The target was the acetolactate synthase 3 regulatory subunit domain protein from Maricaulaceae.

Target sequence: MTDTIEIAFRPAEGSVLRLIGLVERRGFEVRGLDLPAMRPDADARLKLSVRSREPGRSLETLGAQIARTHGVIGVQTRPAQAIAEGAS

Starting nanobody, numbered sequentially along the chain: QVQLVESGGGLVQAGGSLRLSCAASGFISSNSSSGWYRQAPGKEREFVAAINNFDGITYYADSVKGRFTISRDNAKNTVYLQMNSLKPEDTAVYYCAVANWYLGRGTGRYDYWGQGTQVTVSS

Modelled complex:
């Protein structure tokens, strides 16, 4: 069961590593990563599957912190889907 | 999806004030952004103000700084634009917009738009 973060950003030297590092430093384990090929003149997208290492960490706070870093255009956070989504 | 309904527009004399409201129904992520845009006849839609719904950080177009204030009421799922010291050049249709993204500069691709509310400022 993992949370999802999608990041739209302008690529620069080291951007991907810095974004992953920020997530890890804020106490979230990166469990999966999807980065379509980046192009020099286009915005890029990084999708991370993450899990909080400790209870009480806010996915929304992490998203806000990511969104304010250099080169980030926007962040979409999606908490792990609870049983209620598929329970019918 | 998300439906947005603007209200509060009208006719006001220069120097006056209006408060626009934008009520949202449907799902809005806590990591989302709300904004106001405006479009005068014959002109392109232009950014006015935005607020990030999670932490309340705001952004304004230079032409409205110091005169307009964006705010929100999370309990009512409603965003407001307080417009003071109105000028004839503020005359436009004002549109509310929501993105289910935290937009780091307040501008960007908004996913949902209202139908607009007319603001007319007479001299």
């Amino acid at each position: 069961m993992t949370d999802t973060i999608e990041i739209a950003f302008r690529p620069a030297e080291g951007s991907v590593l810095r974004l992953i590092g920020l997530v890890e430093r804020r106490g979230f384990e990166v469990r999966g990563l999807d980065l379509p090929a980046m192009r020099p003149d286009a915005d890029a997208r990084l999708k991370l599957s993450v899990r909080s290492r400790e209870p009480g960490r806010s996915l929304e706070t992490l998203g806000a912190q990511i969104a304010r870093t250099h080169g980030v255009i926007g962040v979409q956070t999606r908490p792990a889907q609870a049983i209620a989504e598929g329970a019918s | 999806q998300v439906q947005l309904v603007e209200s509060g527009g009208g006719l006001v004399q220069a120097g006056g004030s209006l408060r626009l409201s934008c009520a949202a129904s449907g799902f809005i992520s806590s990591n989302s952004s709300s904004g106001w845009y405006r479009q005068a006849p014959g002109k392109e839609r232009e950014f006015v103000a935005a607020i990030n719904n999670f932490d309340g950080i705001t952004y304004y177009a230079d032409s409205v700084k110091g005169r307009f204030t964006i705010s929100r009421d999370n309990a009512k799922n409603t965003v407001y634009l307080q417009m003071n010291s109105l000028k004839p050049e503020d005359t436009a249709v004002y549109y509310c917009a929501v993105a289910n993204w935290y937009l780091g500069r307040g501008t960007g691709r908004y996913d949902y738009w209202g139908q607009g509310t007319q603001v007319t400022v007479s001299s």

All structures and changes in binding described here were computed, and none was checked by measurement.

The first candidate put asparagine in place of Phe54, in the binder's CDR2, and predicted binding was much weaker. The phenylalanine had rested against Glu60, Thr61 and Ala64 on a target helix, whereas the mutant could not be placed on the target with confidence. A small polar amide probably could not replace the broad nonpolar face of the ring. The starting design remained the template, the best design so far and the basis for the next candidate.

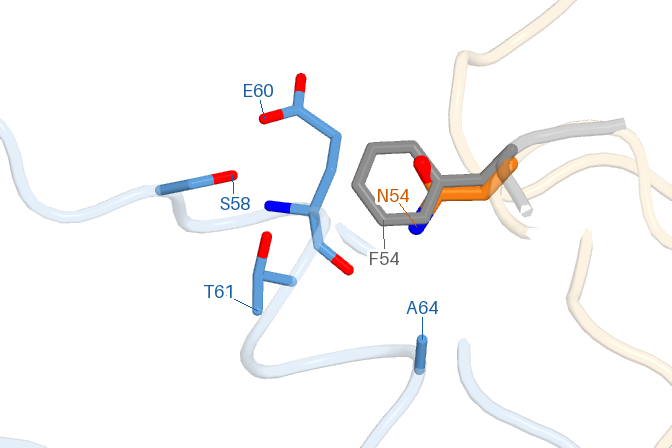
Asparagine (orange) in place of Phe54 (gray), overlaid on the template's pose, with target Glu60, Thr61 and Ala64 (blue). Throughout, dashed lines are the polar contacts of just the one model drawn; the text goes by what most predictions agree on, which may be fewer bonds.

With proline in place of Gly104, in CDR3, predicted binding was stronger. Glycine had made a backbone-to-backbone hydrogen bond with Ile73, on a target strand. Proline gave up that bond and instead packed against both Ile73 and the target's helical Ala67. Its ring adds nonpolar surface and restricts the backbone, and either effect may have outweighed the lost bond. This candidate became the template.

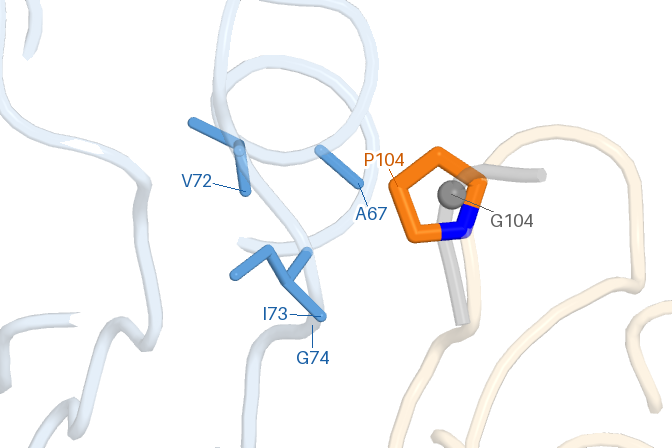
Proline in place of Gly104, beside target Ala67 and Ile73.

Leucine in place of Ser29 and asparagine in place of Pro104 together made predicted binding much weaker. Ser29, in CDR1, had only grazed target Thr77, while Pro104 had lain against target Ala67 and Ile73. No reliable pose emerged. A polar amide seems a poor match for those nonpolar side chains, although the leucine may also have contributed.

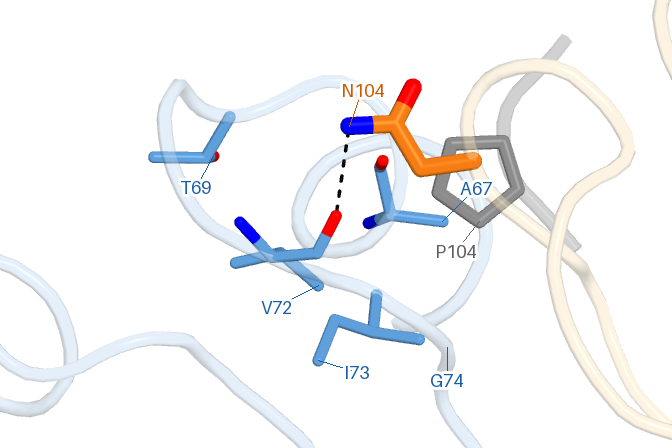
Asparagine in place of Pro104, near target Ala67, Val72 and Ile73.

The next candidate carried asparagine in place of Phe54, valine in place of Tyr102 and tyrosine in place of Leu103. Its predicted binding was weaker. Position 54 lost its packing against target Glu60 and Thr61 and only brushed Ala64. Val102 kept the backbone hydrogen bond to target Val75 and the contact with Ala67, but no longer packed against Ala64. Tyr103 settled against target Gly74, where leucine had just skimmed Ile73. Reduced coverage of the helix plausibly outweighed that new contact, and the template was kept.

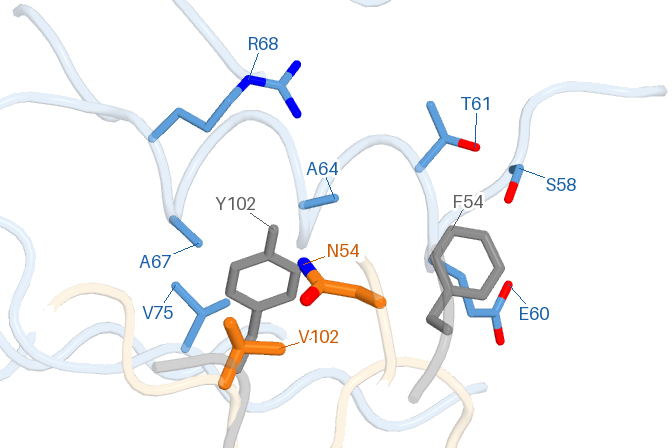
Valine in place of Tyr102 and asparagine in place of Phe54, with target Glu60, Thr61, Ala64, Ala67 and Val75.

Histidine in place of Trp101, combined with phenylalanine in place of Tyr102, gave much weaker predicted binding. Trp101 had spread across the target's strands, touching Glu6, Arg45, Gly74, Val75 and Gln76, while Tyr102 had linked the target's helix and strand. The candidate had no dependable binding arrangement. Both replacements were aromatic, so aromatic character alone was apparently insufficient: histidine is smaller and more polar than tryptophan, and phenylalanine lacks the hydroxyl of tyrosine.

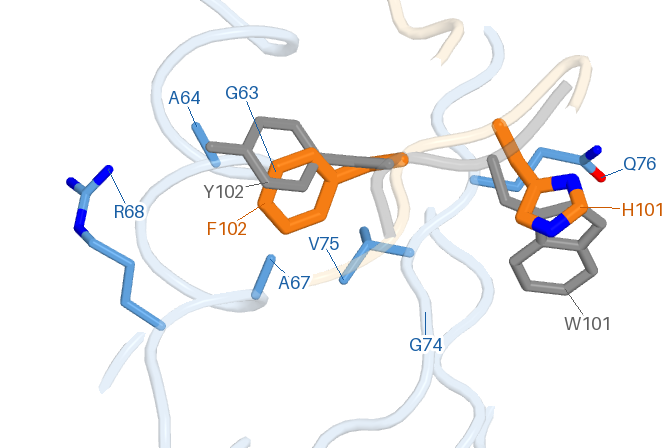
Histidine in place of Trp101 and phenylalanine in place of Tyr102, overlaid on the template's pose, with target Ala64, Ala67, Val75 and Gln76.

Glutamine in place of Trp101, glycine in place of Pro104 and proline in place of Gly106 came next. Predicted binding was far weaker, and the complex could not be modelled confidently. The mutations removed the tryptophan from the target's strands and undid the earlier proline gain. Gly106 had made no lasting target contact, though proline there could have altered the loop's shape. These effects could not be separated.

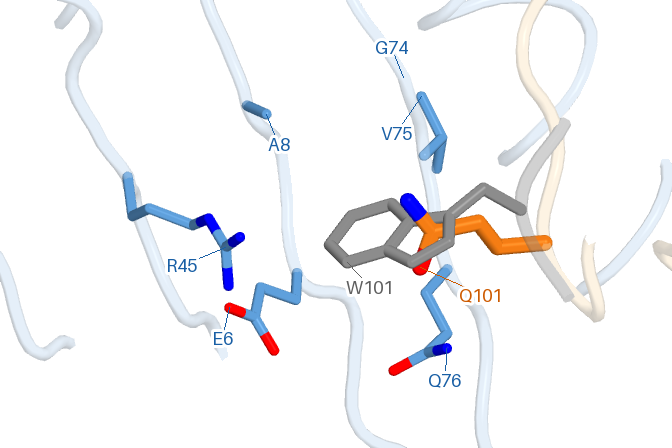
Glutamine in place of Trp101, overlaid on the template's pose, with target Glu6, Arg45 and Gln76.

Another candidate had glutamate in place of Asn100, phenylalanine in place of Trp101 and tyrosine in place of Pro104, and it was predicted to bind much more weakly. Asn100 had bonded to target Gln76 through its backbone, which glutamate could in principle also do. Phenylalanine may have covered too little of the strands, or tyrosine may have been too bulky beside target Ala67 and Ile73, but there was no trustworthy pose to show either.

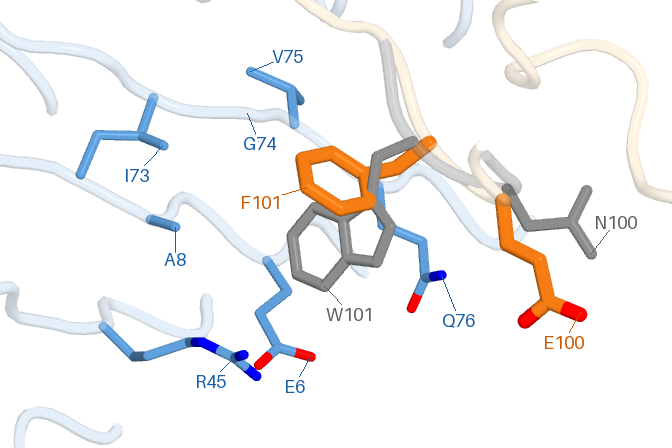
Phenylalanine in place of Trp101 and glutamate in place of Asn100, overlaid on the template's pose, with target Glu6, Arg45 and Gln76.

Pairing glycine in place of Ser30 with leucine in place of Pro104 left predicted binding much weaker and the binder's placement uncertain. Ser30 had hydrogen-bonded to target Glu60. Leucine is nonpolar, as target Ala67 and Ile73 would seem to prefer, but it does not constrain the backbone as proline does. Both mutations could therefore have loosened their loops.

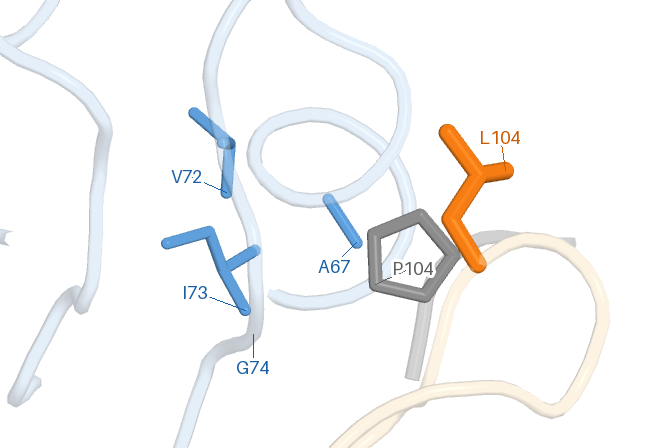
Leucine in place of Pro104, beside target Ala67 and Ile73.

With aspartate in place of Trp101 and leucine in place of Pro104, predicted binding was far weaker. No convincing complex was found. Beyond the loss of the proline ring, a short, negatively charged side chain now replaced a large ring system that had touched target Glu6. Charge repulsion may have added to the cost of lost packing.

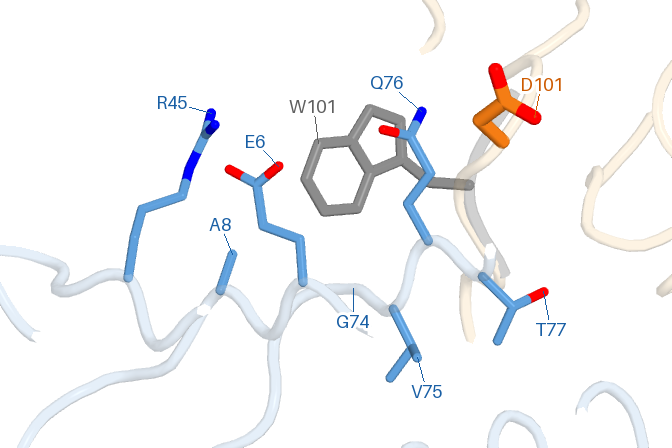
Aspartate in place of Trp101, overlaid on the template's pose, with target Glu6, Arg45 and Gln76.

Glutamate in place of Asn100 was then tried alone, and predicted binding was essentially unchanged. The hydrogen bond to target Gln76 survived, consistent with its being made by the binder's backbone. This suggested that glutamate had not been the main problem when it accompanied mutations at 101 and 104. The template retained Asn100.

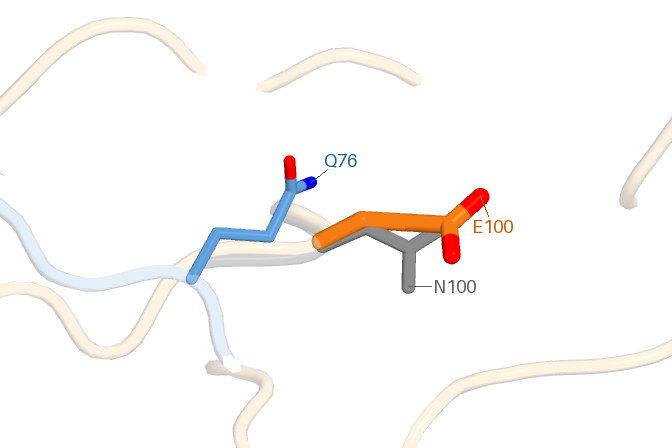
Glutamate in place of Asn100, next to target Gln76.

Alanine in place of Ile57, phenylalanine in place of Asn100 and isoleucine in place of Pro104 produced much weaker predicted binding. Ile57 had only lightly touched target Arg68, so little direct contact was at stake there. The aromatic ring at 100 or the branched side chain at 104 might have disturbed CDR3 along the target strand, but without a reliable pose the cause stayed open.

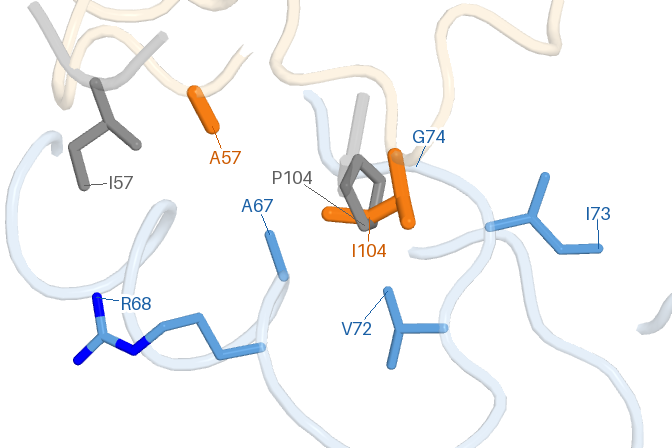
Isoleucine in place of Pro104 and alanine in place of Ile57, with target Ala67, Arg68 and Ile73.

The following candidate combined glycine in place of Asp55, isoleucine in place of Trp101 and leucine in place of Pro104. Predicted binding was much weaker, with no well-defined complex. In the template, Asp55 made only glancing contact with target Ala64 and Arg68. Both CDR3 replacements were hydrophobic, which hinted that the shapes of tryptophan and proline mattered as well as their nonpolar character.

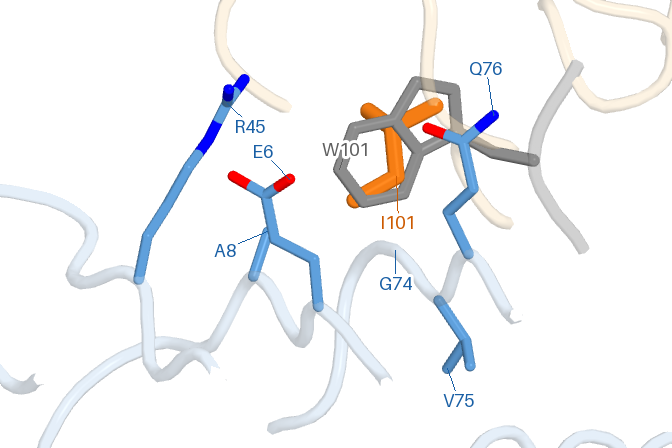
Isoleucine in place of Trp101, with target Glu6, Arg45 and Val75.

Tyrosine in place of Asn100, as a single mutation, made predicted binding far weaker. The binder could no longer be positioned reliably. The original backbone bond to target Gln76 did not explain this sensitivity to the side chain. Since glutamate was tolerated, a bulky ring may have interfered with the loop's conformation where a flexible polar chain did not.

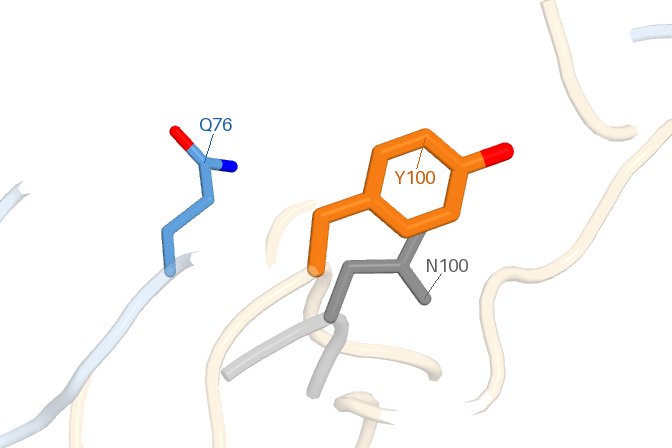
Tyrosine in place of Asn100, next to target Gln76.

In CDR2, tyrosine in place of Phe54 was combined with alanine in place of Asp55, and predicted binding was much weaker. Phe54 had packed against target Glu60 and Thr61, where an added hydroxyl might have been hard to accommodate. Alanine also removed a negative charge near target Arg68, with which Asp55 had formed a salt bridge in the starting design, though that contact was slight in the template. The mutant's pose was too uncertain to favor either explanation.

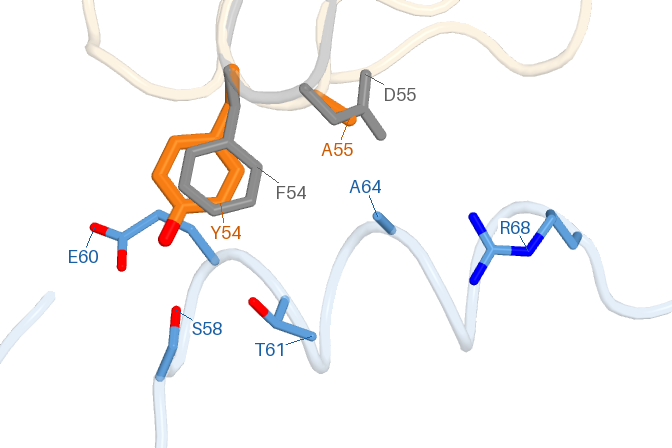
Tyrosine in place of Phe54 and alanine in place of Asp55, overlaid on the template's pose, with target Glu60, Thr61, Ala64 and Arg68.

Alanine in place of Ser30 left predicted binding about the same. The hydrogen bond to target Glu60 gave way to packing against the same residue. Surface hydrogen bonds compete with water and often contribute little, which may explain the even exchange. The template was not changed.

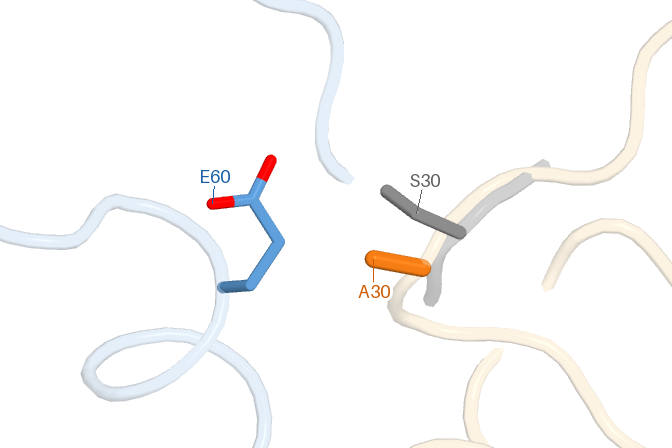
Alanine in place of Ser30, beside target Glu60.

When glutamine was put in place of Trp101 on its own, predicted binding became much weaker. No credible pose remained. This candidate isolated the importance of the tryptophan, previously changed only alongside other residues. Glutamine can form hydrogen bonds, but it probably lacked the broad, flat surface needed to span target Glu6, Arg45 and the strand from Gly74 to Gln76.

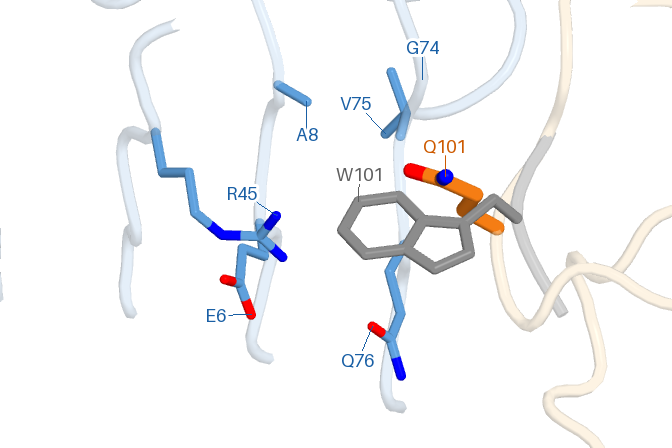
Glutamine in place of Trp101, with target Glu6, Arg45, Gly74, Val75 and Gln76.

Alanine in place of Ser30 was next joined by phenylalanine in place of Leu103. Predicted binding was stronger. Ala30 again packed against target Glu60, and Phe103 lightly touched target Gly74 as well as Ile73, which leucine had already brushed. Because alanine alone had been neutral, the gain probably came from phenylalanine or from the combination, though such faint contacts did not fully explain it. Both mutations entered the template.

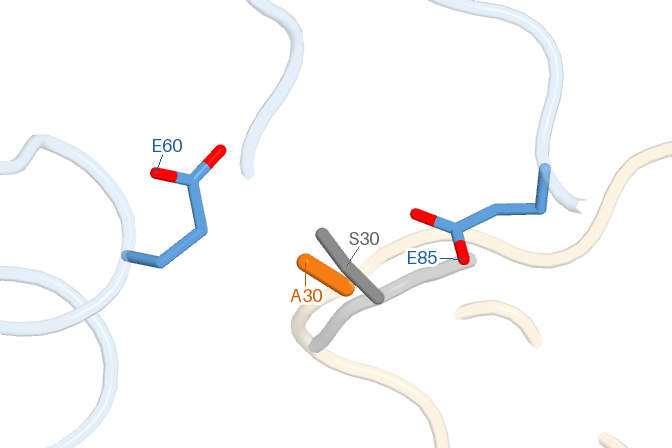
Alanine in place of Ser30, with target Glu60 and Glu85.

Tyrosine in place of Ile57, glutamate in place of Asn100 and tryptophan in place of Arg109 together gave stronger predicted binding. Tyr57 packed against target Arg68, which isoleucine had scarcely reached, and the binder's Tyr102 regained a hydrogen bond to that arginine. Trp109 lay against target Ala8 and Ile73, whereas Arg109 had made no steady contact. Glu100 kept the backbone bond to target Gln76. Aromatic rings suit both the flat end of an arginine and small nonpolar patches, so the new rings were likely contributors, although neither was tested alone. All three mutations were carried forward.

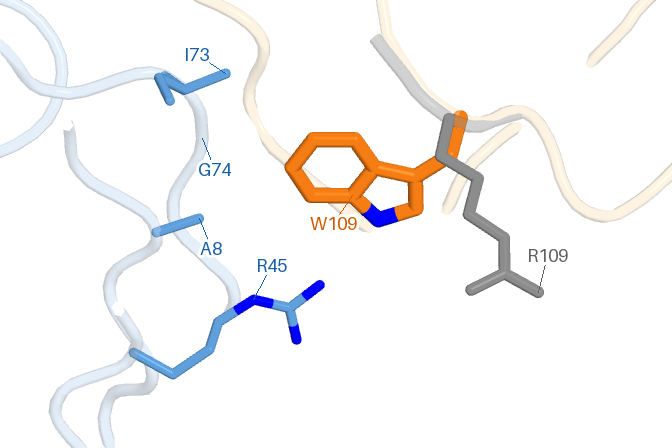
Tryptophan in place of Arg109, with target Ala8, Arg45, Ile73 and Gly74.

With phenylalanine in place of Trp101 and glycine in place of Trp109, predicted binding was much weaker, and the pose became uncertain. Glycine removed the side chain covering target Ala8 and Ile73, while phenylalanine offered a smaller ring to the neighboring strand surface. Lost packing at either site or both was the likely cause, and the template stood.

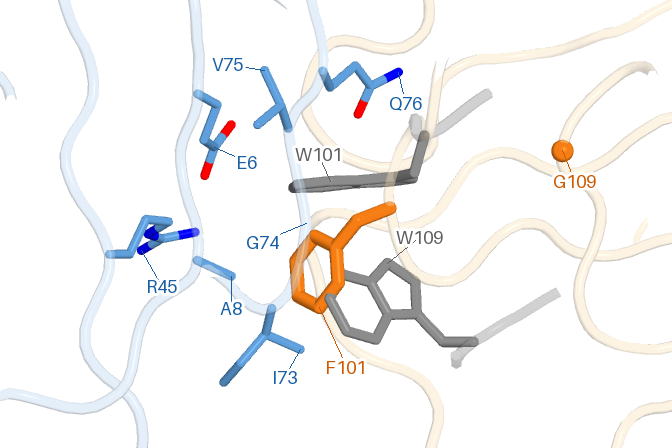
Phenylalanine in place of Trp101 and glycine in place of Trp109, with target Glu6, Ala8, Arg45 and Ile73.

The best design overall was that template, which carried Ala30, Tyr57, Glu100, Phe103, Pro104 and Trp109. Its predicted binding was much stronger than that of the starting nanobody, and its interface was modelled with confidence.

Final sequence: QVQLVESGGGLVQAGGSLRLSCAASGFISANSSSGWYRQAPGKEREFVAAINNFDGYTYYADSVKGRFTISRDNAKNTVYLQMNSLKPEDTAVYYCAVAEWYFPRGTGWYDYWGQGTQVTVSS

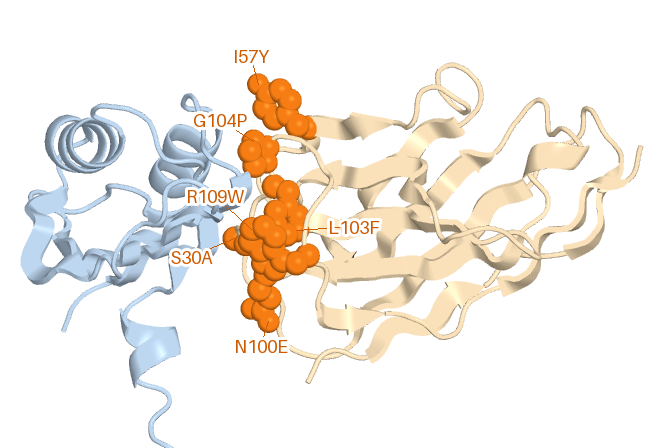
The final complex, with the target pale blue, the binder pale orange and the mutated side chains as orange spheres.

The predictions favored a binder that covered the target's helix and adjacent strands with rings while keeping backbone hydrogen bonds to target Val75 and Gln76. In CDR3, that meant tryptophan at 101 across the strands, tyrosine at 102 against the helix and proline at 104 on target Ala67 and Ile73, probably helped by aromatic residues at 103 and 109. In CDR2, Phe54 covered the helix, while Tyr57 packed against target Arg68 and Tyr59 hydrogen-bonded to it. In CDR1, Asn31 bonded to target Thr77 and the backbone of Glu60, though it was never varied. Position 30 accepted serine or alanine, and position 100 asparagine or glutamate. The predictions disfavored small polar replacements at 54 and 101 and tyrosine at 100. Every candidate that replaced Trp101 or Pro104 had much weaker predicted binding, although the proline was only ever replaced alongside other mutations.